# Designing a minibinder against an ArsR family regulator

The target is an ArsR family transcriptional regulator from Eubacteriales.

Target sequence: MFESRFKALGEPTRLNIIKLLSFKDLCVCELEEIMQISQPRISQHLKVLKQSGLVKERKEGQRRVCSLNTALLNNTMEEFMDYIAKPLQEIPELNEAYERLVDLDGESCTRKLKQ

Starting binder: SPREEVERYIARNFPNGQRLLRSFYAVAMRKYRATREAVRAAGSEEEARRLIDRFRAQLRFLVAFNGQLLGGEEAERLLWPFAKRLFDRKFARI

Backbone model:
């Protein structure tokens, strides 16, 4: 769940959009002017950020104003911290991997090279 | 108060500062309440201490993240002593 939001952040232009919106709500035309990026390019990045929920859009008259979803961003960081704090044996997706980790003898790579 | 000073600084310098602070406090309080319940259920003083230390580490991360996102090192520097003291007092009352 939180990994999809990190995917949305994992692009330099989208990170910059997030940083700008953390400072002030901006309309699409203001983002174009500030970032010197074409309208189609900005719209493409905003679509990804909006689909992730990290950016919200509202109408103020004729302007489409973008804002950072600060609650979702902070909840995403909470989910990340909660995952990182889990002991490995409490992560169900890693149950079999954990069993193998505990059983490592240090010779697995040597055995593979001999095959 | 120290809290009012930090809030005024942020409000003066960052148009979205109050919105960000509200979301930070919401998460920090949620984690505090969860930690409080775990401490109350703890079977030993050592377990309670570990739970509180984990919360403090998470609080430090949240302060660093929101402080840097908001305004950089100065915002983080102002927010941390206040946040640390606030939650240290809350745990002292358990």
């Amino acid at each position: 769940m939180f990994e999809s939001r990190f995917k949305a952040l994992g692009e330099p232009t989208r990170l910059n959009i997030i940083k700008l919106l953390s400072f002030k709500d901006l309309c699409v035309c203001e983002l174009e002017e500030i970032m010197q990026i074409s309208q189609p390019r900005i719209s493409q990045h905003l679509k990804v950020l909006k689909q992730s929920g990290l950016v919200k859009e509202r109408k103020e008259g004729q302007r489409r104003v973008c804002s950072l979803n600060t609650a979702l961003l902070n909840n995403t960081m909470e989910e990340f911290m909660d995952y990182i704090a889990k002991p490995l044996q409490e992560i169900p997706e890693l149950n079999e991997a954990y069993e193998r980790l505990v059983d490592l003898d240090g010779e697995s790579c040597t055995r593979k090279l001999k095959q | 108060s120290p809290r009012e000073e930090v809030e005024r600084y942020i409000a003066r310098n960052f148009p979205n500062g109050q919105r960000l602070l509200r979301s930070f406090y919401a998460v920090a309080m949620r984690k505090y309440r969860a930690t409080r319940e775990a401490v109350r259920a703890a079977g030993s003083e050592e377990e309670a201490r570990r739970l509180i230390d984990r919360f403090r580490a998470q609080l430090r991360f949240l302060v660093a993240f929101n402080g840097q996102l908001l305004g950089g090192e100065e915002a983080e520097r102002l927010l941390w002593p206040f946040a640390k003291r606030l939650f240290d007092r809350k745990f002292a009352r358990i």

All structures and outcomes here are computed by prediction, not measured in an assay.

## F61L

Problem: Does F61L, in the binder's third helix, make predicted binding tighter, looser or the same?

Solution: About the same. F61 packs against target M77 and M81, while leucine keeps only M81, and binder Q58 also loses M81. The smaller hydrophobic side chain apparently suffices, but the starting design stays.

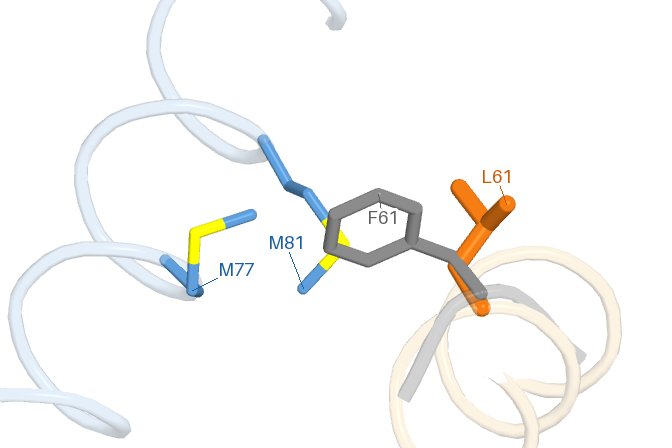
F61L beside target M77 and M81, with the old side chain gray, the new one orange and target residues blue. Dashes in these pictures mark polar contacts in a single prediction; the text counts only contacts that most of the models share.

## L20M and R30H

Problem: Do L20M and R30H, both in the second helix, hurt predicted binding?

Solution: Yes, severely. Binder L20 packs against target T70, while binder R30 hydrogen-bonds to target N75 and forms a salt bridge with E78. The mutant cannot be placed reliably. Histidine, shorter and mostly uncharged, may be a poor substitute for arginine, but either mutation could be responsible.

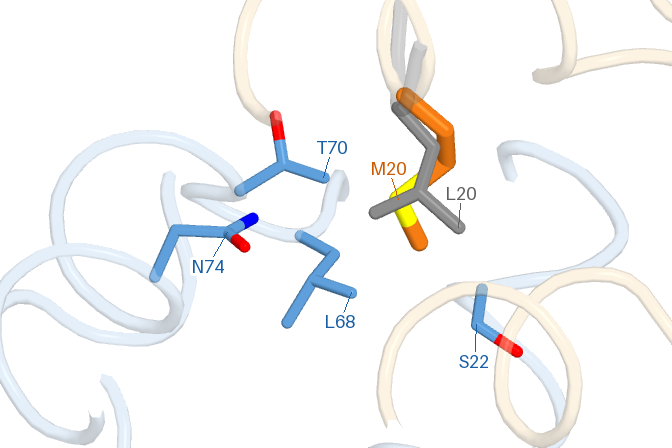
L20M near target S22, L68, T70 and N74.

## G17Q and L69F

Problem: Would a mutant with G17Q, in a loop, and L69F, in the third helix, beat the best design so far?

Solution: Most likely, yes. Glycine has no steady contact, whereas Q17 packs against target F23, although binder P15 loses F23 and binder N16 loses hydrogen bonds to the target backbone. L69 touches only target S22; the larger F69 also reaches I18, K19 and L73. Broader nonpolar contact plausibly helps, but the credit cannot be divided. Both mutations carry forward.

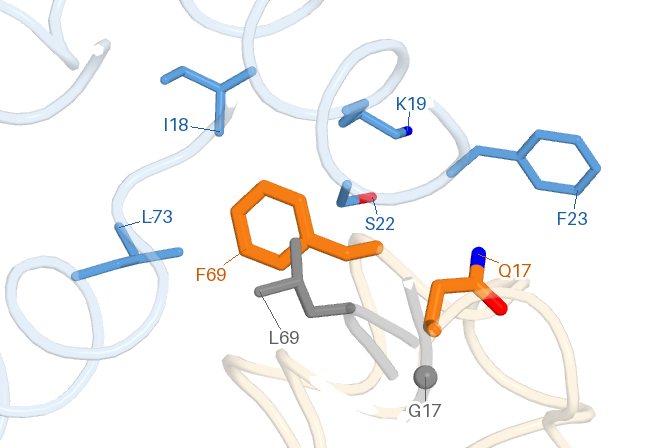
L69F and G17Q with target I18, K19, S22, F23 and L73.

## K31E

Problem: Would K31E, in the second helix, weaken or strengthen predicted binding?

Solution: Weaken it greatly. Binder K31 lies against target E78 and forms a salt bridge with D82. The mutant has no trustworthy pose, probably because it brings negative charge to an acidic patch.

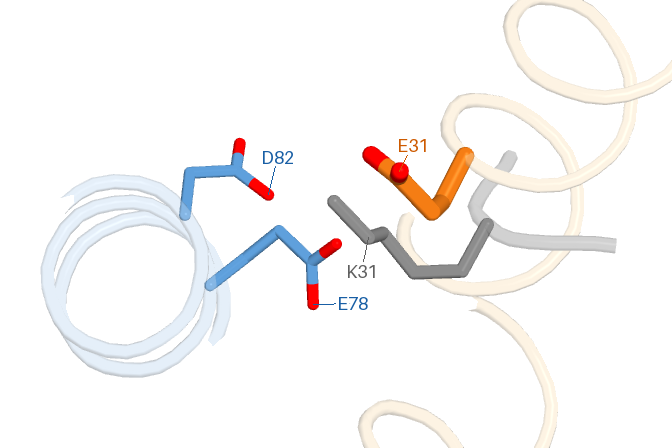
K31E with target E78 and D82.

## F61W

Problem: What is the predicted verdict on F61W: tighter, looser or unchanged?

Solution: Tighter. Phenylalanine contacts target M77 and M81; tryptophan contacts F80 and M81. Binder Q17 also gains a hydrogen bond to target S22, and binder F69 trades packing on S22 for L15. Since leucine was neutral here, the gain may come from the larger ring's reach toward F80. F61W is kept.

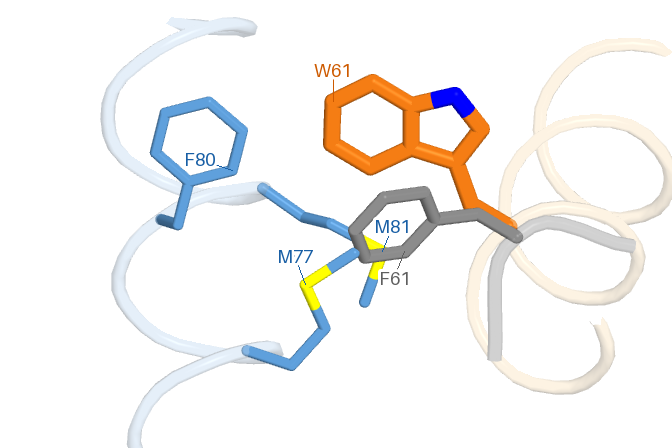
F61W with target M77, F80 and M81.

## R30S and N66Y

Problem: Is binding expected to suffer with R30S and, in the third helix, N66Y?

Solution: Yes, badly, and no dependable pose emerges. Serine is probably too short for arginine's bonds to target N75 and E78, while tyrosine may crowd the spot where binder N66 hydrogen-bonds to target N74. Their effects cannot be separated.

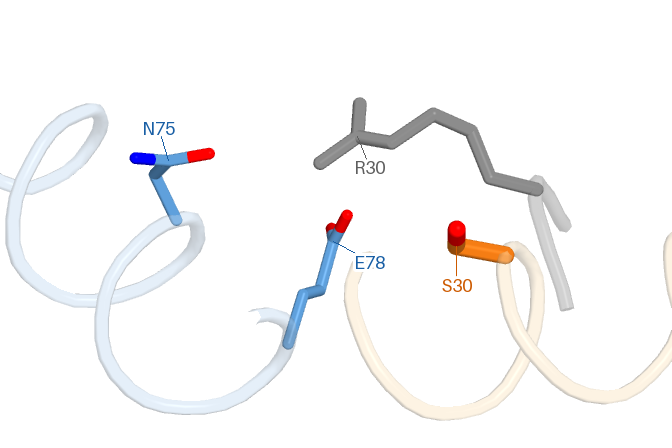
R30S with target N75 and E78.

## L20H

Problem: Would the L20H mutant outperform the best design so far?

Solution: Probably not; it is predicted to fall far short. Leucine rests against target T70, but with histidine the binder's placement becomes uncertain. A polar ring may fit this spot poorly.

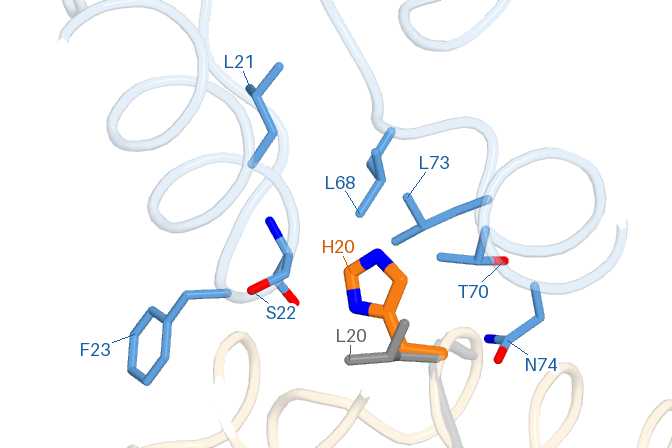
L20H, overlaid on the earlier design's pose, near target S22, T70, L73 and N74.

## L62I

Problem: Should L62I, in the third helix, give weaker or stronger binding?

Solution: Much weaker, most likely. Binder L62 packs against target M77 and M81, and the mutant yields no convincing complex. Isoleucine is similarly hydrophobic but branches next to the backbone, suggesting that shape matters.

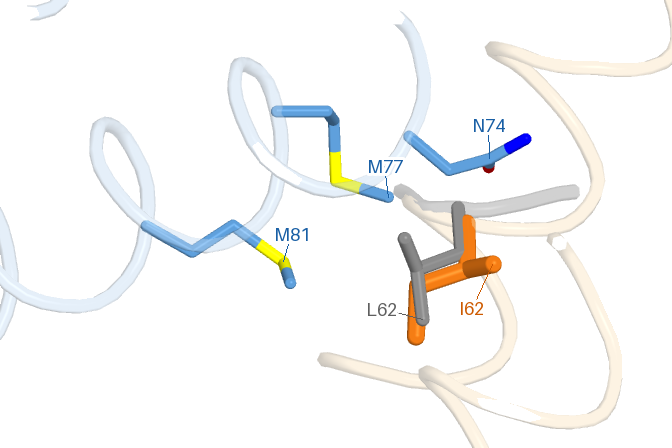
L62I near target N74, M77 and M81.

## K31E with W61 present

Problem: Now that the binder carries W61, is K31E predicted to bind more tightly, more loosely or equally?

Solution: Far more loosely. This time there is a pose to inspect: glutamate still touches target E78, but the salt bridge to D82 gives way to like charges near both residues. That supports repulsion as the explanation.

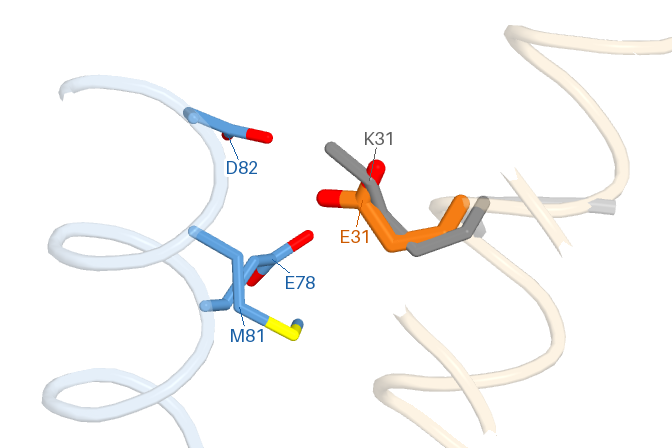
K31E with target E78, M81 and D82.

## Q68E

Problem: Does Q68E, in the third helix, harm predicted binding?

Solution: No, it helps. Binder Q68 has a backbone hydrogen bond with target K19. Glutamate keeps it and adds packing and a salt bridge to that lysine. The charge pairing probably outweighs binder L62 losing contact with target M81. Q68E joins the best design so far.

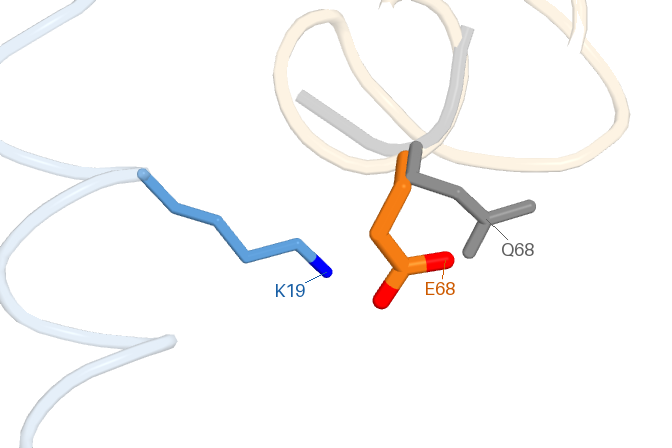
Q68E with target K19.

## N16S

Problem: If built, would the loop mutant N16S beat the best design so far?

Solution: Probably not; they are predicted to be even. Both side chains pack against target F23, so the asparagine amide seems dispensable here. Binder L62 regains target M81 without evident benefit, and N16 stays.

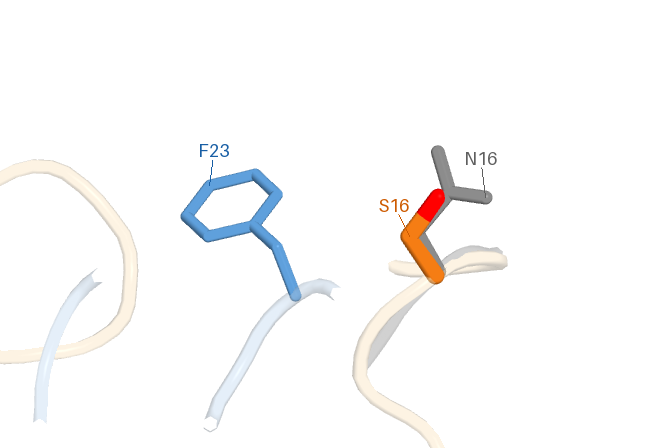
N16S with target F23.

## L20T and R30Y

Problem: Together, would L20T and R30Y weaken or strengthen binding?

Solution: Most likely weaken it sharply. No reliable pose is found. Threonine offers target T70 less nonpolar surface than leucine, and tyrosine cannot reproduce arginine's salt bridge to target E78. Either change could account for the loss.

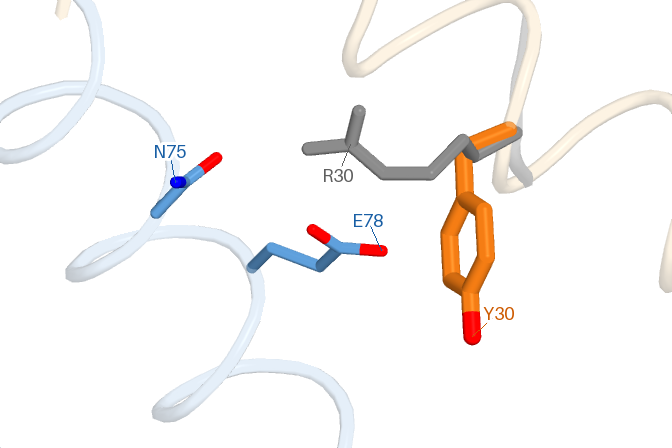
R30Y, overlaid on the earlier design's pose, with target N75 and E78.

## E68R

Problem: Is the prediction for E68R tighter, looser or the same?

Solution: Looser. Glutamate's salt bridge and backbone hydrogen bond with target K19 disappear, and arginine merely grazes L15 and K19. Binder F69 also loses its backbone hydrogen bond to target S22. With glutamate beating both glutamine and arginine, negative charge appears preferred.

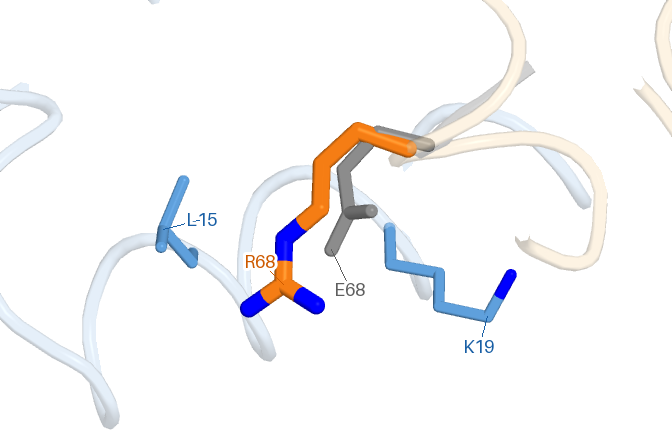
E68R with target L15 and K19.

## L20I

Problem: Does L20I cost the binder any predicted affinity?

Solution: Yes, a great deal. Isoleucine still packs against target T70 and adds a backbone hydrogen bond with N74, while binder Q17 loses target F23. These contacts hardly explain so large a drop. Given the histidine result too, this position may need leucine's particular shape.

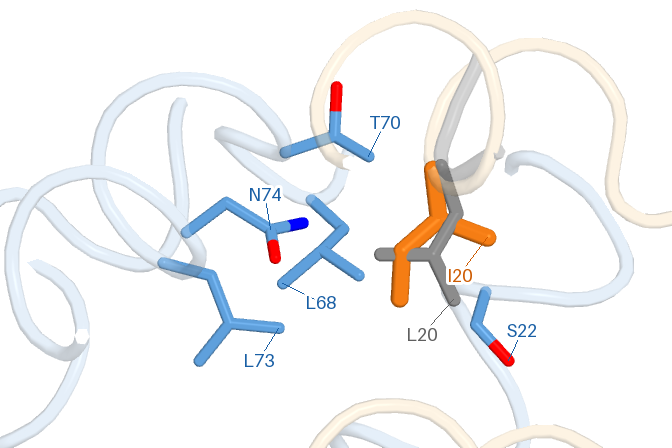
L20I near target S22, T70, L73 and N74.

## L62A

Problem: Would L62A improve on the best design so far?

Solution: Probably not; predicted binding is far weaker. Leucine packs against target M77, whereas alanine holds no steady contact. Binder K31 also loses its packing on target E78, binder E68 its salt bridge, and binder F69 its hydrogen bond to target S22. Alongside L62I, this suggests that leucine's size and shape help seat the whole interface.

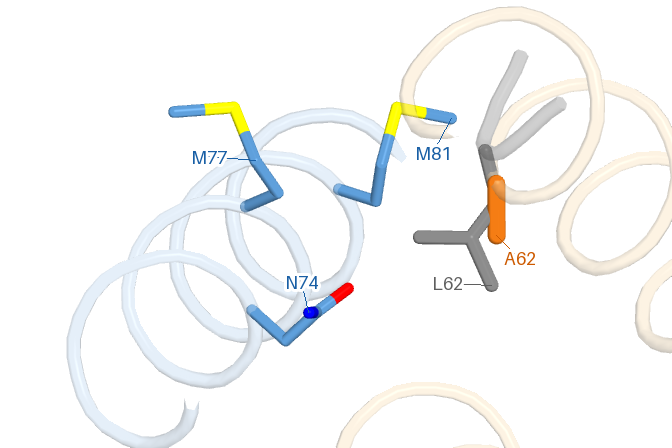
L62A near target N74, M77 and M81.

## F24R

Problem: Is F24R, in the second helix, expected to bind more weakly or more strongly?

Solution: Much more weakly. Binder F24 only brushes target N74, yet the mutant cannot be docked with confidence. That slight contact does not explain the loss; a charged side chain may disturb the binder's own packing.

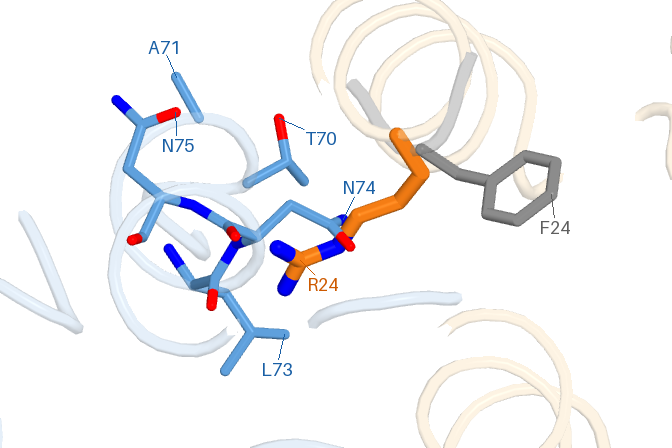
F24R, overlaid on the earlier design's pose, near target T70, A71, L73, N74 and N75.

## A38R

Problem: Does A38R, further along the second helix, tighten, loosen or preserve predicted binding?

Solution: It roughly preserves it. Neither residue makes steady contact with the target, so the added charge presumably has no partner. A38 stays.

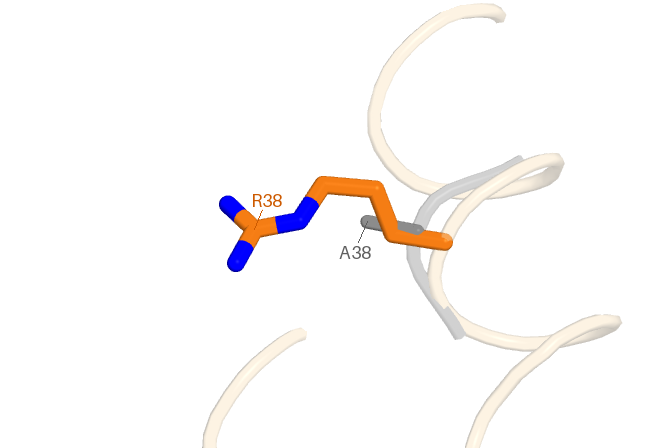
A38R, with no target residue close enough to be drawn.

## F24L

Problem: Is F24L predicted to hurt binding?

Solution: No, it is essentially neutral. Like phenylalanine, leucine just grazes target N74, and binder L62 regains target M81. Set beside F24R, this suggests that the position needs hydrophobic character rather than a ring. F24 is retained.

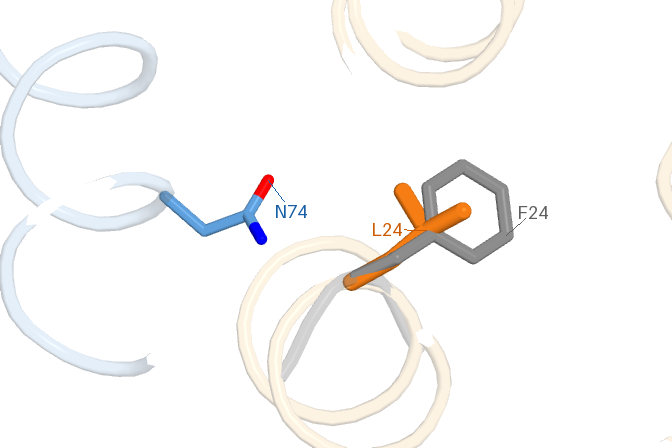
F24L with target N74.

## N66D

Problem: Would the N66D mutant bind better than the best design so far?

Solution: Probably not; the prediction is a tie. Aspartate, close to asparagine in size, keeps the hydrogen bond to target N74, which likely explains the tolerance. Binder F69 swaps packing on target K19 for L9. N66 remains.

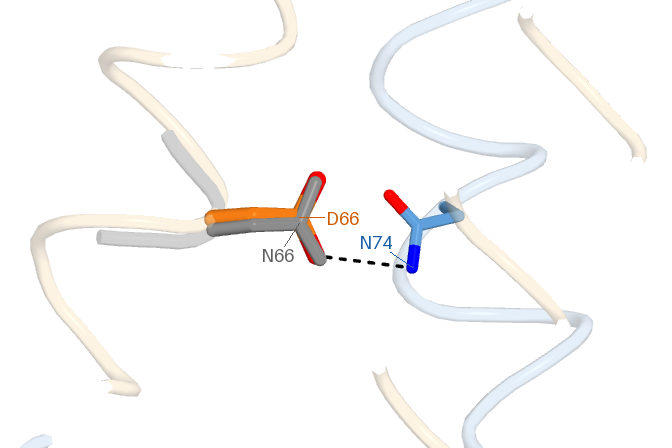
N66D with target N74.

## The final design

The best design overall carries G17Q, F61W, Q68E and L69F. It has a confidently modelled interface and is predicted to bind far better than the start.

Final binder: SPREEVERYIARNFPNQQRLLRSFYAVAMRKYRATREAVRAAGSEEEARRLIDRFRAQLRWLVAFNGEFLGGEEAERLLWPFAKRLFDRKFARI

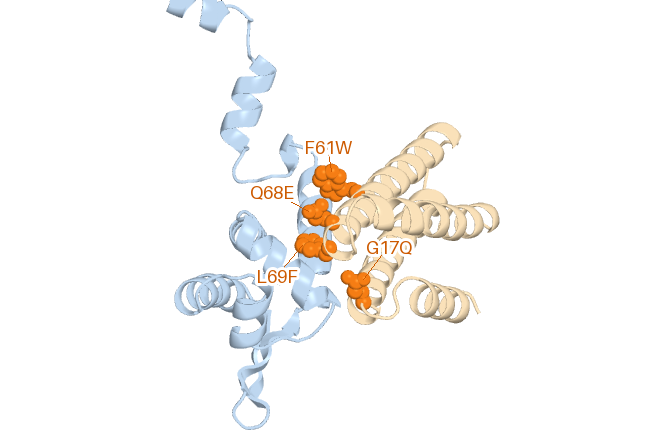
The final complex, with the target pale blue, the binder pale orange and side chains that differ from the start as orange spheres.

## What this target wants

The predictions favor large hydrophobic side chains on the binder's third helix. W61 covers target M77, F80 and M81, supported by binder L62 on M77 and binder F65 on L73 and M77. Binder F69 covers target L15, I18, K19 and L73, while binder Q17 meets target S22 and F23; those mutations were only tested together.

They also favor complementary charges: glutamate at binder 68 for target K19, and lysine at binder 31 for the acidic patch of target E78 and D82. Binder R30 pairs with E78 too, though it was never changed alone. Asparagine or aspartate at binder 66 suits target N74, and binder 16 and 38 tolerate the substitutions tried.

The predictions argue against glutamate at binder 31, arginine at 68 or 24, and replacing leucine at 20 or 62, where even isoleucine brings a large computed loss.